# Nanobody substitutions against an arsenate reductase family protein

The target, an arsenate reductase family protein from Undibacterium: MTITIYHNPRCSKSRETLALAEAIASNQQRQLIVVEYLKQPLNEDELRHLWQQTGESLDAFVRTSEEEFATNNLSLADADKVFSAMAVAPKLMQRPVVVVDGRAVICRPPEKIHSLFAEAV

The starting nanobody, numbered sequentially along its chain: QVQLQESGGGLVQPGGSLRLSCAASGLISSTYYMSWYRQAPGKERELVATTYSRSDYRQYADSVKGRFTISRDNAKNTVSLQMNSLKPEDTAVYYCNLKEYVDGSFTDYWGQGTQVTVSS

Structure prediction before any mutation:
Amino acid sequence: MTITIYHNPRCSKSRETLALAEAIASNQQRQLIVVEYLKQPLNEDELRHLWQQTGESLDAFVRTSEEEFATNNLSLADADKVFSAMAVAPKLMQRPVVVVDGRAVICRPPEKIHSLFAEAV
Amino acid sequence: QVQLQESGGGLVQPGGSLRLSCAASGLISSTYYMSWYRQAPGKERELVATTYSRSDYRQYADSVKGRFTISRDNAKNTVSLQMNSLKPEDTAVYYCNLKEYVDGSFTDYWGQGTQVTVSS
């Protein structure tokens, strides 16, 4: 069972979430995969799939305040254009995103990571 | 430096109960895990239960689910472990652990341990 984090080391929320993921992985004997998505960008299909796994609206997954959103004339109404742009301008993606067992969470705040580890009573 | 003060260990008959307590001092962060580990003679230390300071997250080892309950008091930086329906296999030294998040990483702190003995 694997924990995957899409990580930006320059983002404090991403760094804190990574530390939480490391602690959980150690305690639960899980593998941790760290993807620095700015260095190893996701392609369009991977981005669309990741967004779908979050279950969030597109506006939560896209950093619309980034310069590239405006310079590429993007609109949340045209998701295909957003994902195409995000594949070549990966800083458009909201971070961090953590994936466990086909479910993903945008960990803002970082403790949202714990929602991926529901305890049976 | 974080310091951990454990209490509550002892000798108990099978089926009995004990409550362990651990108080932390010297914390500089509000972001930390507090956990109980245990180690029986000749065995590796294992996680028993853990909690997080900023959410309702709890985790238990399968062997103690339904019998042990971890709780915390953030105002006192204290964690407790209520241990019910104790079995001889629960006999171990129980260690309080705190993982404090400071400057981008977690640092582990450990208590001295408290003995729990369940006599058969």

All structures and outcomes here are computed predictions, and none has been tested by experiment.

## R58K

Problem: Would ordering R58K give me a better binder than the starting design, my current template?

Solution: No, it is predicted to be equivalent. In CDR2, R58 only grazes the target's E119, and lysine keeps the positive charge but makes no lasting contact. So marginal an interaction apparently matters little, and the template stays.

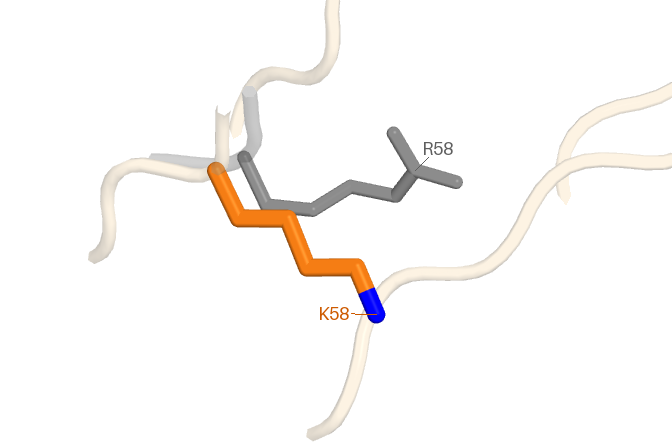
R58K, with no target residue near enough to draw; close-ups show the old side chain in gray, the new in orange and target residues in blue. Only one of the repeated predictions is pictured each time, with dashes for its possible hydrogen bonds; the text goes by what most predictions agree on, which may be fewer bonds.

## Y57H

Problem: Is Y57H something I'd regret ordering, binding-wise?

Solution: Probably; predicted binding gets worse. Y57 in CDR2 hydrogen-bonds to the target's Q28 and rests against its H114. The histidine variant cannot be placed reliably, perhaps because the smaller ring cannot span both partners. Tyrosine stays.

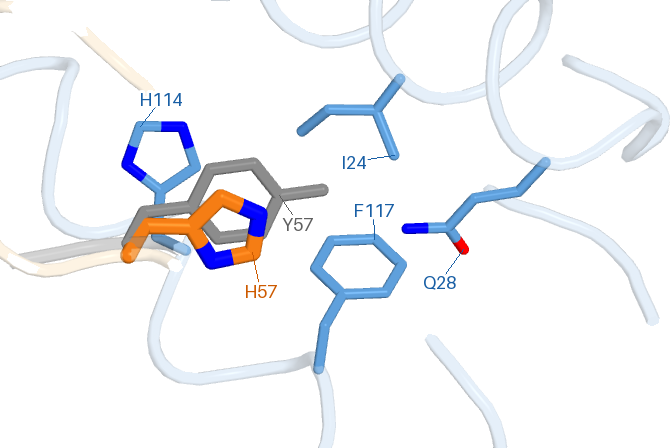
Y57H beside target residues I24, Q28, H114 and F117.

## Y52I, G104D and F106H

Problem: How does the variant with Y52I, G104D and F106H fare against the target, compared with the template?

Solution: It fares far worse in the prediction and is dropped. In the template, Y52 in CDR2 meets the target's L20, E111 and H114. In CDR3, F106 covers the target's A19 and L20, while G104 has no regular partner. The variant finds no dependable binding position. Losing two large rings is a plausible cause, but no single substitution can be blamed.

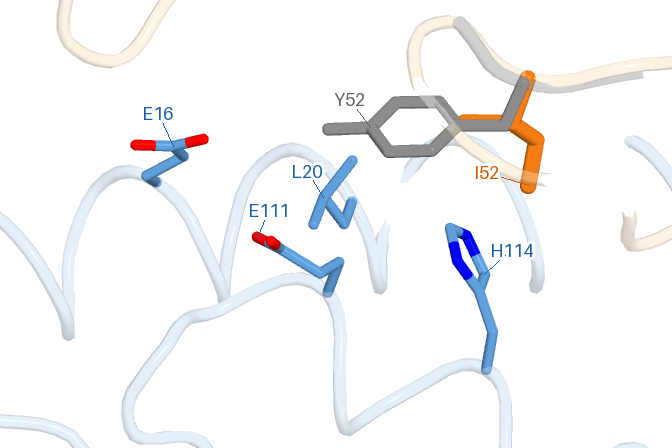
Y52I overlaid on the template's pose, with target residues E16, L20, E111 and H114.

## T31I

Problem: Would ordering T31I give me a better binder than I have now?

Solution: Yes, a far better one by prediction, and it becomes the template. T31 in CDR1 just brushes the target's E16, and isoleucine makes no consistent contact of its own. Its neighbor Y32, however, now hydrogen-bonds to E16 and lies against E16 and the target's L20. Meanwhile, the binder's Y52 leaves L20, and S55 loses its hydrogen bond to the target's H114. The benefit seems indirect, possibly because the larger, nonpolar side chain changes how CDR1 settles.

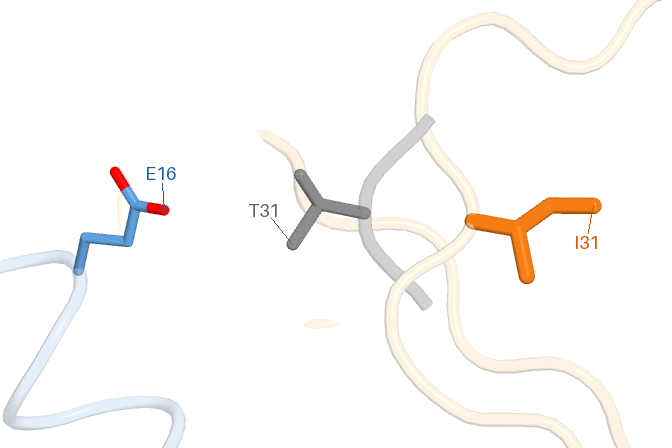
T31I near the target's E16.

## Y52F

Problem: Would I regret ordering Y52F, binding-wise?

Solution: Probably; modelled binding gets worse, so Y52 stays. Phenylalanine keeps tyrosine's contacts with the target's E111 and H114 and adds L20. The binder's R54 gains a salt bridge to E111, and S55 touches E111 and hydrogen-bonds to H114, but Y32 loses E16 and L20. These trades do not clearly explain the decline. Tyrosine's hydroxyl may simply suit a spot beside a glutamate and a histidine.

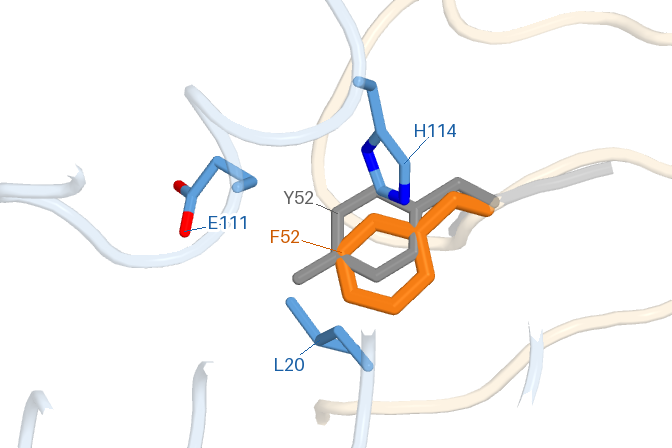
Y52F with target residues L20, E111 and H114.

## Y32R, Y57L and F106Y

Problem: How does the Y32R, Y57L and F106Y variant compare with the template?

Solution: It is predicted to fare far worse and is set aside. In the template, Y32 engages the target's E16 and L20, Y57 leans on H114, and F106 covers A19, L20 and A23. With all three changed, the binder's placement becomes uncertain. Two rings are gone and a hydroxyl is added near a nonpolar patch, but these effects cannot be separated.

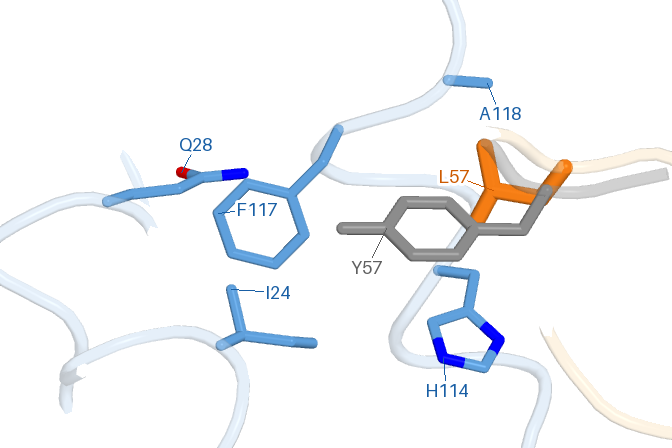
Y57L overlaid on the template's pose, with target residues I24, Q28, H114, F117 and A118.

## Y52D

Problem: Would Y52D give me a better binder than the template?

Solution: No, a far worse one is predicted, and Y52 is kept. Its ring sits against the target's E111 and H114, whereas the aspartate variant has no trustworthy bound arrangement. Aspartate removes the ring's surface and puts a negative charge near E111, both likely penalties.

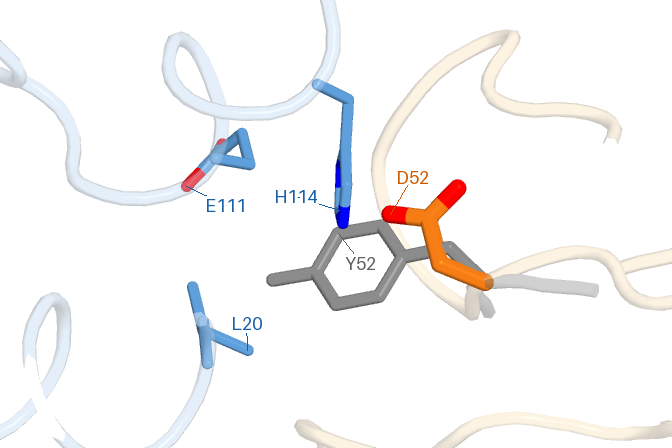
Y52D with target residues L20, E111 and H114.

## Y33F

Problem: Is Y33F an order I'd regret?

Solution: Probably; computed binding gets far worse, and the template stands. Y33 in CDR1 nestles against the target's L20, A23 and H114 and hydrogen-bonds to H114. Phenylalanine lacks only the hydroxyl, yet the variant no longer docks convincingly. This suggests that the bond to H114 is a key anchor.

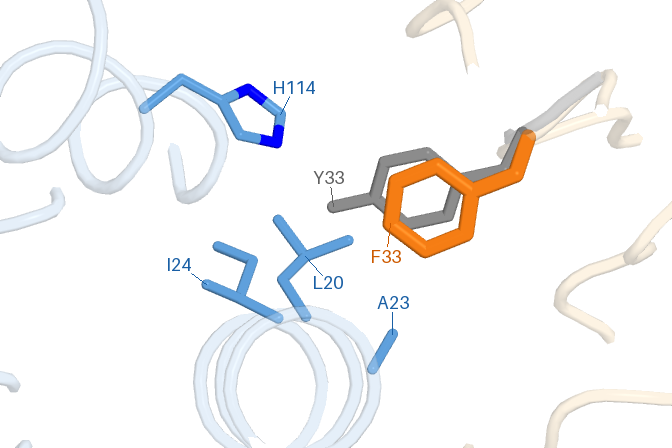
Y33F overlaid on the template's pose, with target residues L20, A23, I24 and H114.

## F106W

Problem: How does the F106W variant fare against the target, relative to the template?

Solution: It fares about equally in the prediction, so F106 remains. Tryptophan covers the same target residues, A19, L20 and A23, and adds a hydrogen bond to A19's backbone. Elsewhere, the binder's Y52 regains L20 while Y32 loses E16 and L20. Small alanines on this helix probably leave room for either large ring.

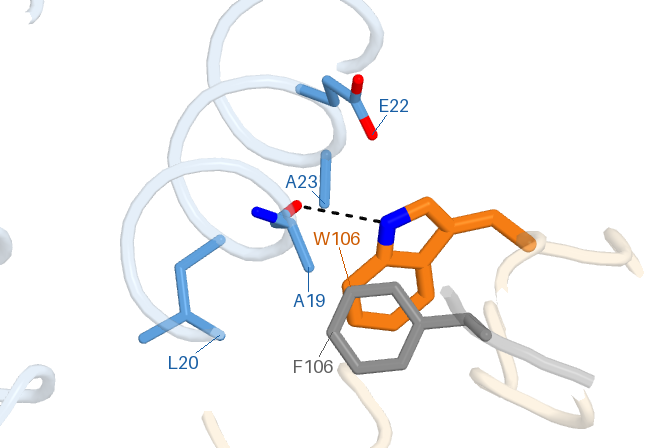
F106W with target residues A19, L20, E22 and A23.

## Y33W, Y52I and F106V

Problem: Would ordering Y33W, Y52I and F106V together give me a better binder?

Solution: No, the prediction is for a far worse binder, and none is kept. The three original rings together cover the target's A19, L20, A23, E111 and H114, and the variant has no reliable fit. Tryptophan lacks Y33's hydroxyl, while isoleucine and valine offer less surface than the rings they replace. Any of these could contribute.

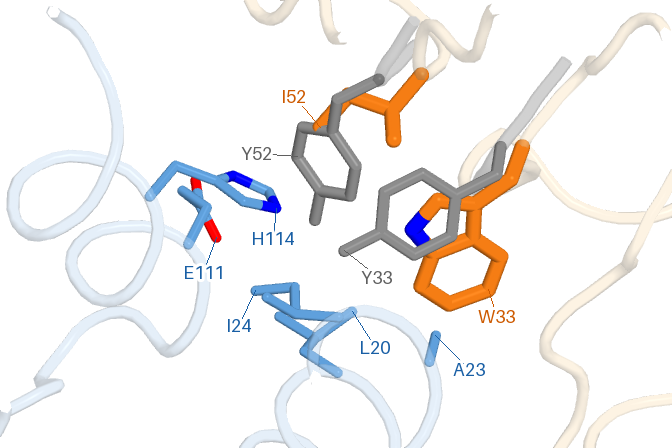
Y33W and Y52I overlaid on the template's pose, with target residues L20, A23, I24, E111 and H114.

## S55K, Y57H and Y101F

Problem: Is the combination of S55K, Y57H and Y101F something I'd regret ordering?

Solution: Probably; predicted binding gets far worse, and the template holds. S55 in CDR2 skims the target's H114, and Y57 rests on it. Y101 in CDR3 contacts the target's E16 and A19 and hydrogen-bonds to E16's backbone. The variant's position is unresolved. Y57H already hurts on its own in the starting design, but a long lysine or the missing Y101 hydroxyl may add to the damage.

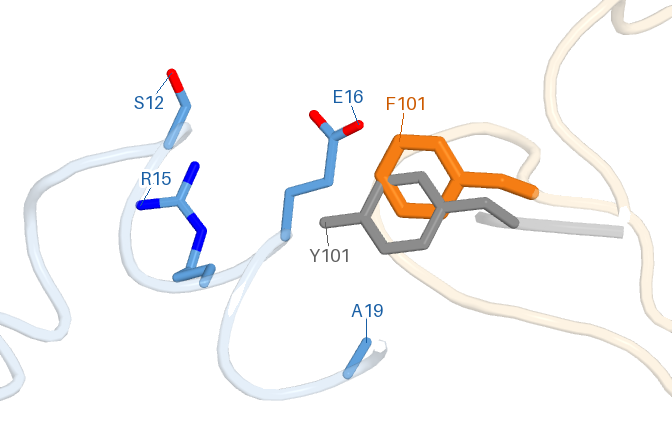
Y101F overlaid on the template's pose, with target residues S12, R15, E16 and A19.

## S55H

Problem: Briefly, how does the S55H variant compare with the template?

Solution: It fares far worse in the model, and serine stays. Histidine presses against the target's H114, which serine only skims. The binder's Y52 regains L20, and Y32 loses E16 and L20, but the same shift accompanies F106W at no apparent cost. The contacts therefore leave the drop unexplained, though a bulky residue may fit poorly beside H114.

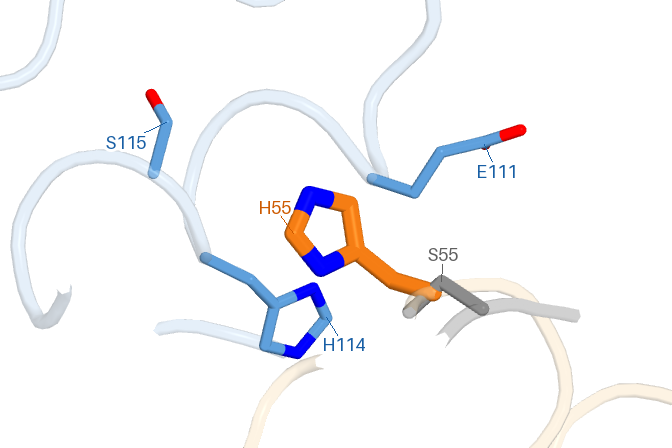
S55H with target residues E111, H114 and S115.

## Y33R

Problem: Would ordering Y33R improve on the binder I have now?

Solution: No, it is predicted to be far worse and is discarded. Y33's fit against the target's L20, A23 and H114 gives way to an ill-defined complex. Arginine can donate hydrogen bonds, but a flexible, charged chain is probably a poor stand-in for a ring and hydroxyl at this largely nonpolar spot.

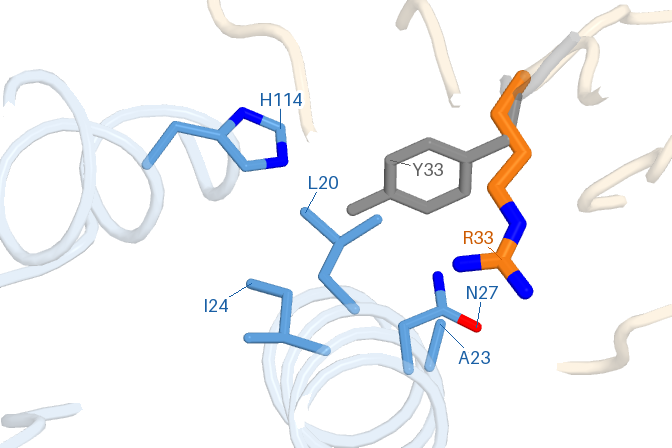
Y33R overlaid on the template's pose, with target residues L20, A23, I24, N27 and H114.

## F106H

Problem: Binding-wise, is F106H something I'd regret ordering?

Solution: Probably; binding is expected to get far worse, so phenylalanine stays. F106 covers the target's A19, L20 and A23, and with histidine no credible docking emerges. Since tryptophan is tolerated, this patch seems to need a large hydrophobic face, which the smaller, more polar histidine cannot supply.

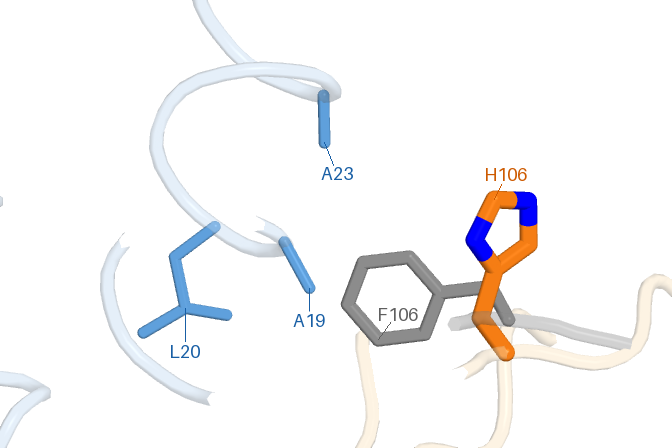
F106H with target residues A19, L20 and A23.

## S55D, E100L and D103G

Problem: How does the variant with S55D, E100L and D103G fare against the target, compared with the template?

Solution: It is predicted to fare better and becomes the template. Where serine only skims the target's H114, D55 lies against it and forms a hydrogen bond, a natural role for a short carboxylate beside histidine. Positions 100 and 103 in CDR3 make no persistent contact before or after. The binder's Y52 regains L20 and hydrogen-bonds to the target's E111, Y57 hydrogen-bonds to Q28, and Y32 lets go of E16 and L20. D55 may be responsible, but removing two negative charges from CDR3 could also help near an acidic surface, so the credit stays shared.

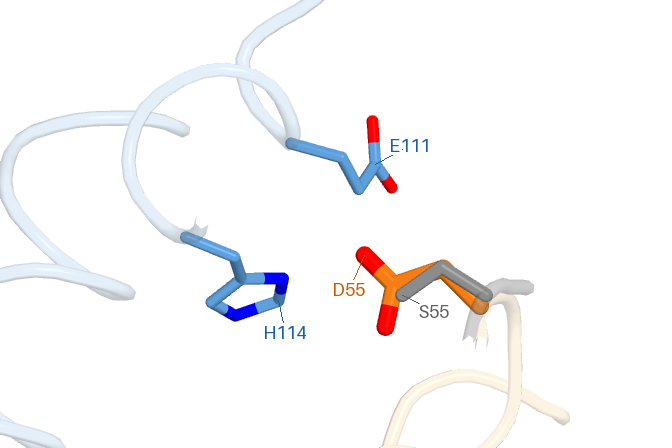
S55D with target residues E111 and H114.

## V102I

Problem: Would ordering V102I give me a better binder than I have now?

Solution: No, an equivalent one is predicted, and valine is retained. Neither residue at this CDR3 position keeps in touch with the target, so one more methylene group presumably has little to act on.

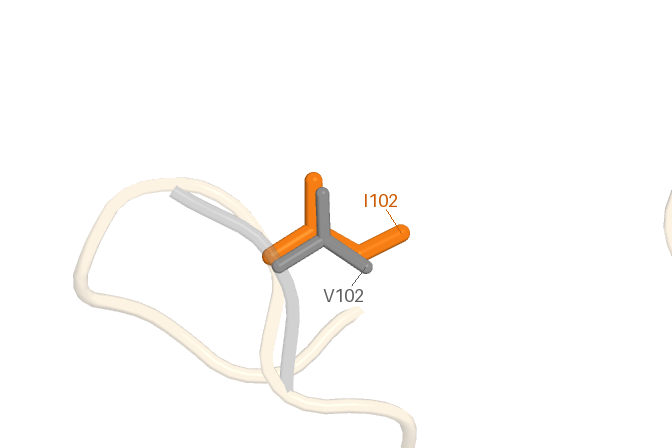
V102I, with no target residue near enough to draw.

## Y57P

Problem: Would I come to regret ordering Y57P?

Solution: Probably; modelled binding gets far worse, and Y57 stays. Tyrosine links the target's Q28 and H114, while the proline variant cannot be positioned with any certainty. Proline has neither the aromatic ring nor the hydroxyl, and it may also distort the CDR2 backbone.

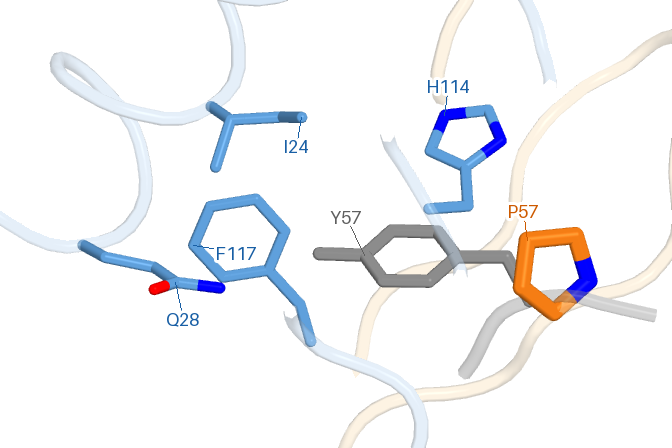
Y57P with target residues I24, Q28, H114 and F117.

## Y57R

Problem: Could you describe how the Y57R variant fares compared with the template?

Solution: It fares far worse in the prediction, and the template is unchanged. Tyrosine's hydrogen bond to the target's Q28 and contact with H114 yield to an unreliable placement. Arginine has ample length, so reach alone seems insufficient. With histidine and proline also losing, the site appears to favor tyrosine's combination of a rigid ring and a polar tip.

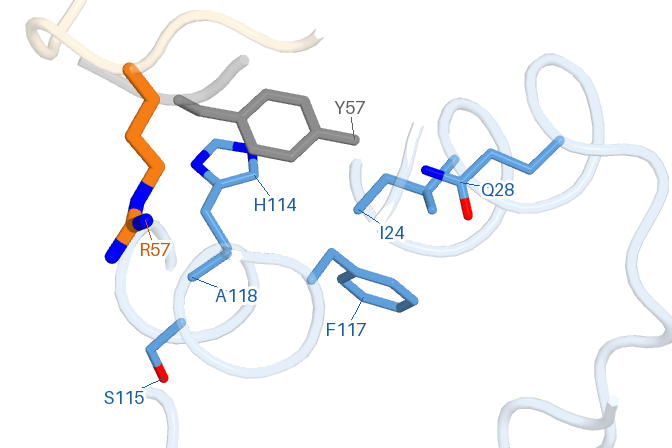
Y57R with target residues I24, Q28, H114, S115, F117 and A118.

## The resulting design

The best design carries T31I, S55D, E100L and D103G. It is predicted to bind far better than the start, with a confidently modelled interface.

Its sequence: QVQLQESGGGLVQPGGSLRLSCAASGLISSIYYMSWYRQAPGKERELVATTYSRDDYRQYADSVKGRFTISRDNAKNTVSLQMNSLKPEDTAVYYCNLKLYVGGSFTDYWGQGTQVTVSS

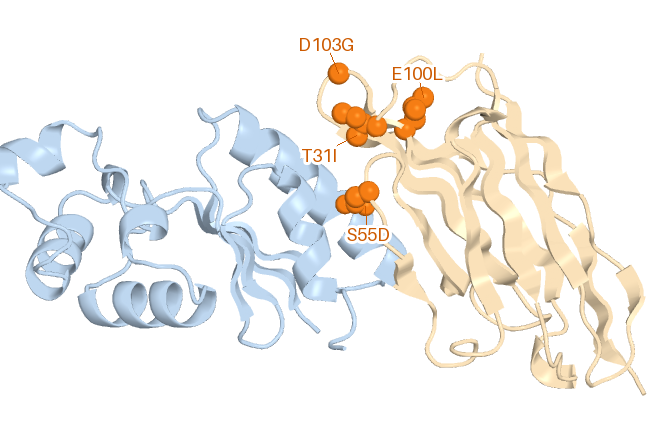
The final complex, with the target in pale blue, the binder in pale orange and side chains that differ from the start as orange spheres.

## What this target wants from a binder

The predictions favor large rings over the target's helical patch of A19, L20 and A23, with hydrogen-bonding partners around H114. The binder's Y33 serves both areas and appears to need its hydroxyl as well as its ring. Tyrosine is also preferred at 52, facing L20, E111 and H114, and at 57, between Q28 and H114. Position 106 takes phenylalanine or tryptophan.

Supporting contacts come from the binder's Y37, L47 and K99 at the target's N27, from Q59 at Q28, from Y101 at A19, and from a salt bridge between K65 and E119. None of these positions is tested alone.

Isoleucine is favored at 31, apparently indirectly, and D55 is favored in company with L100 and G103. Conservative changes at 58 and 102 make little predicted difference. The models argue against removing the hydroxyl at 33 or 52, putting charged residues in place of the central tyrosines, proline at 57, and histidine at 55, 57 or 106. Added contacts alone are a poor guide, since Y52F and S55H both gain some and still weaken predicted binding.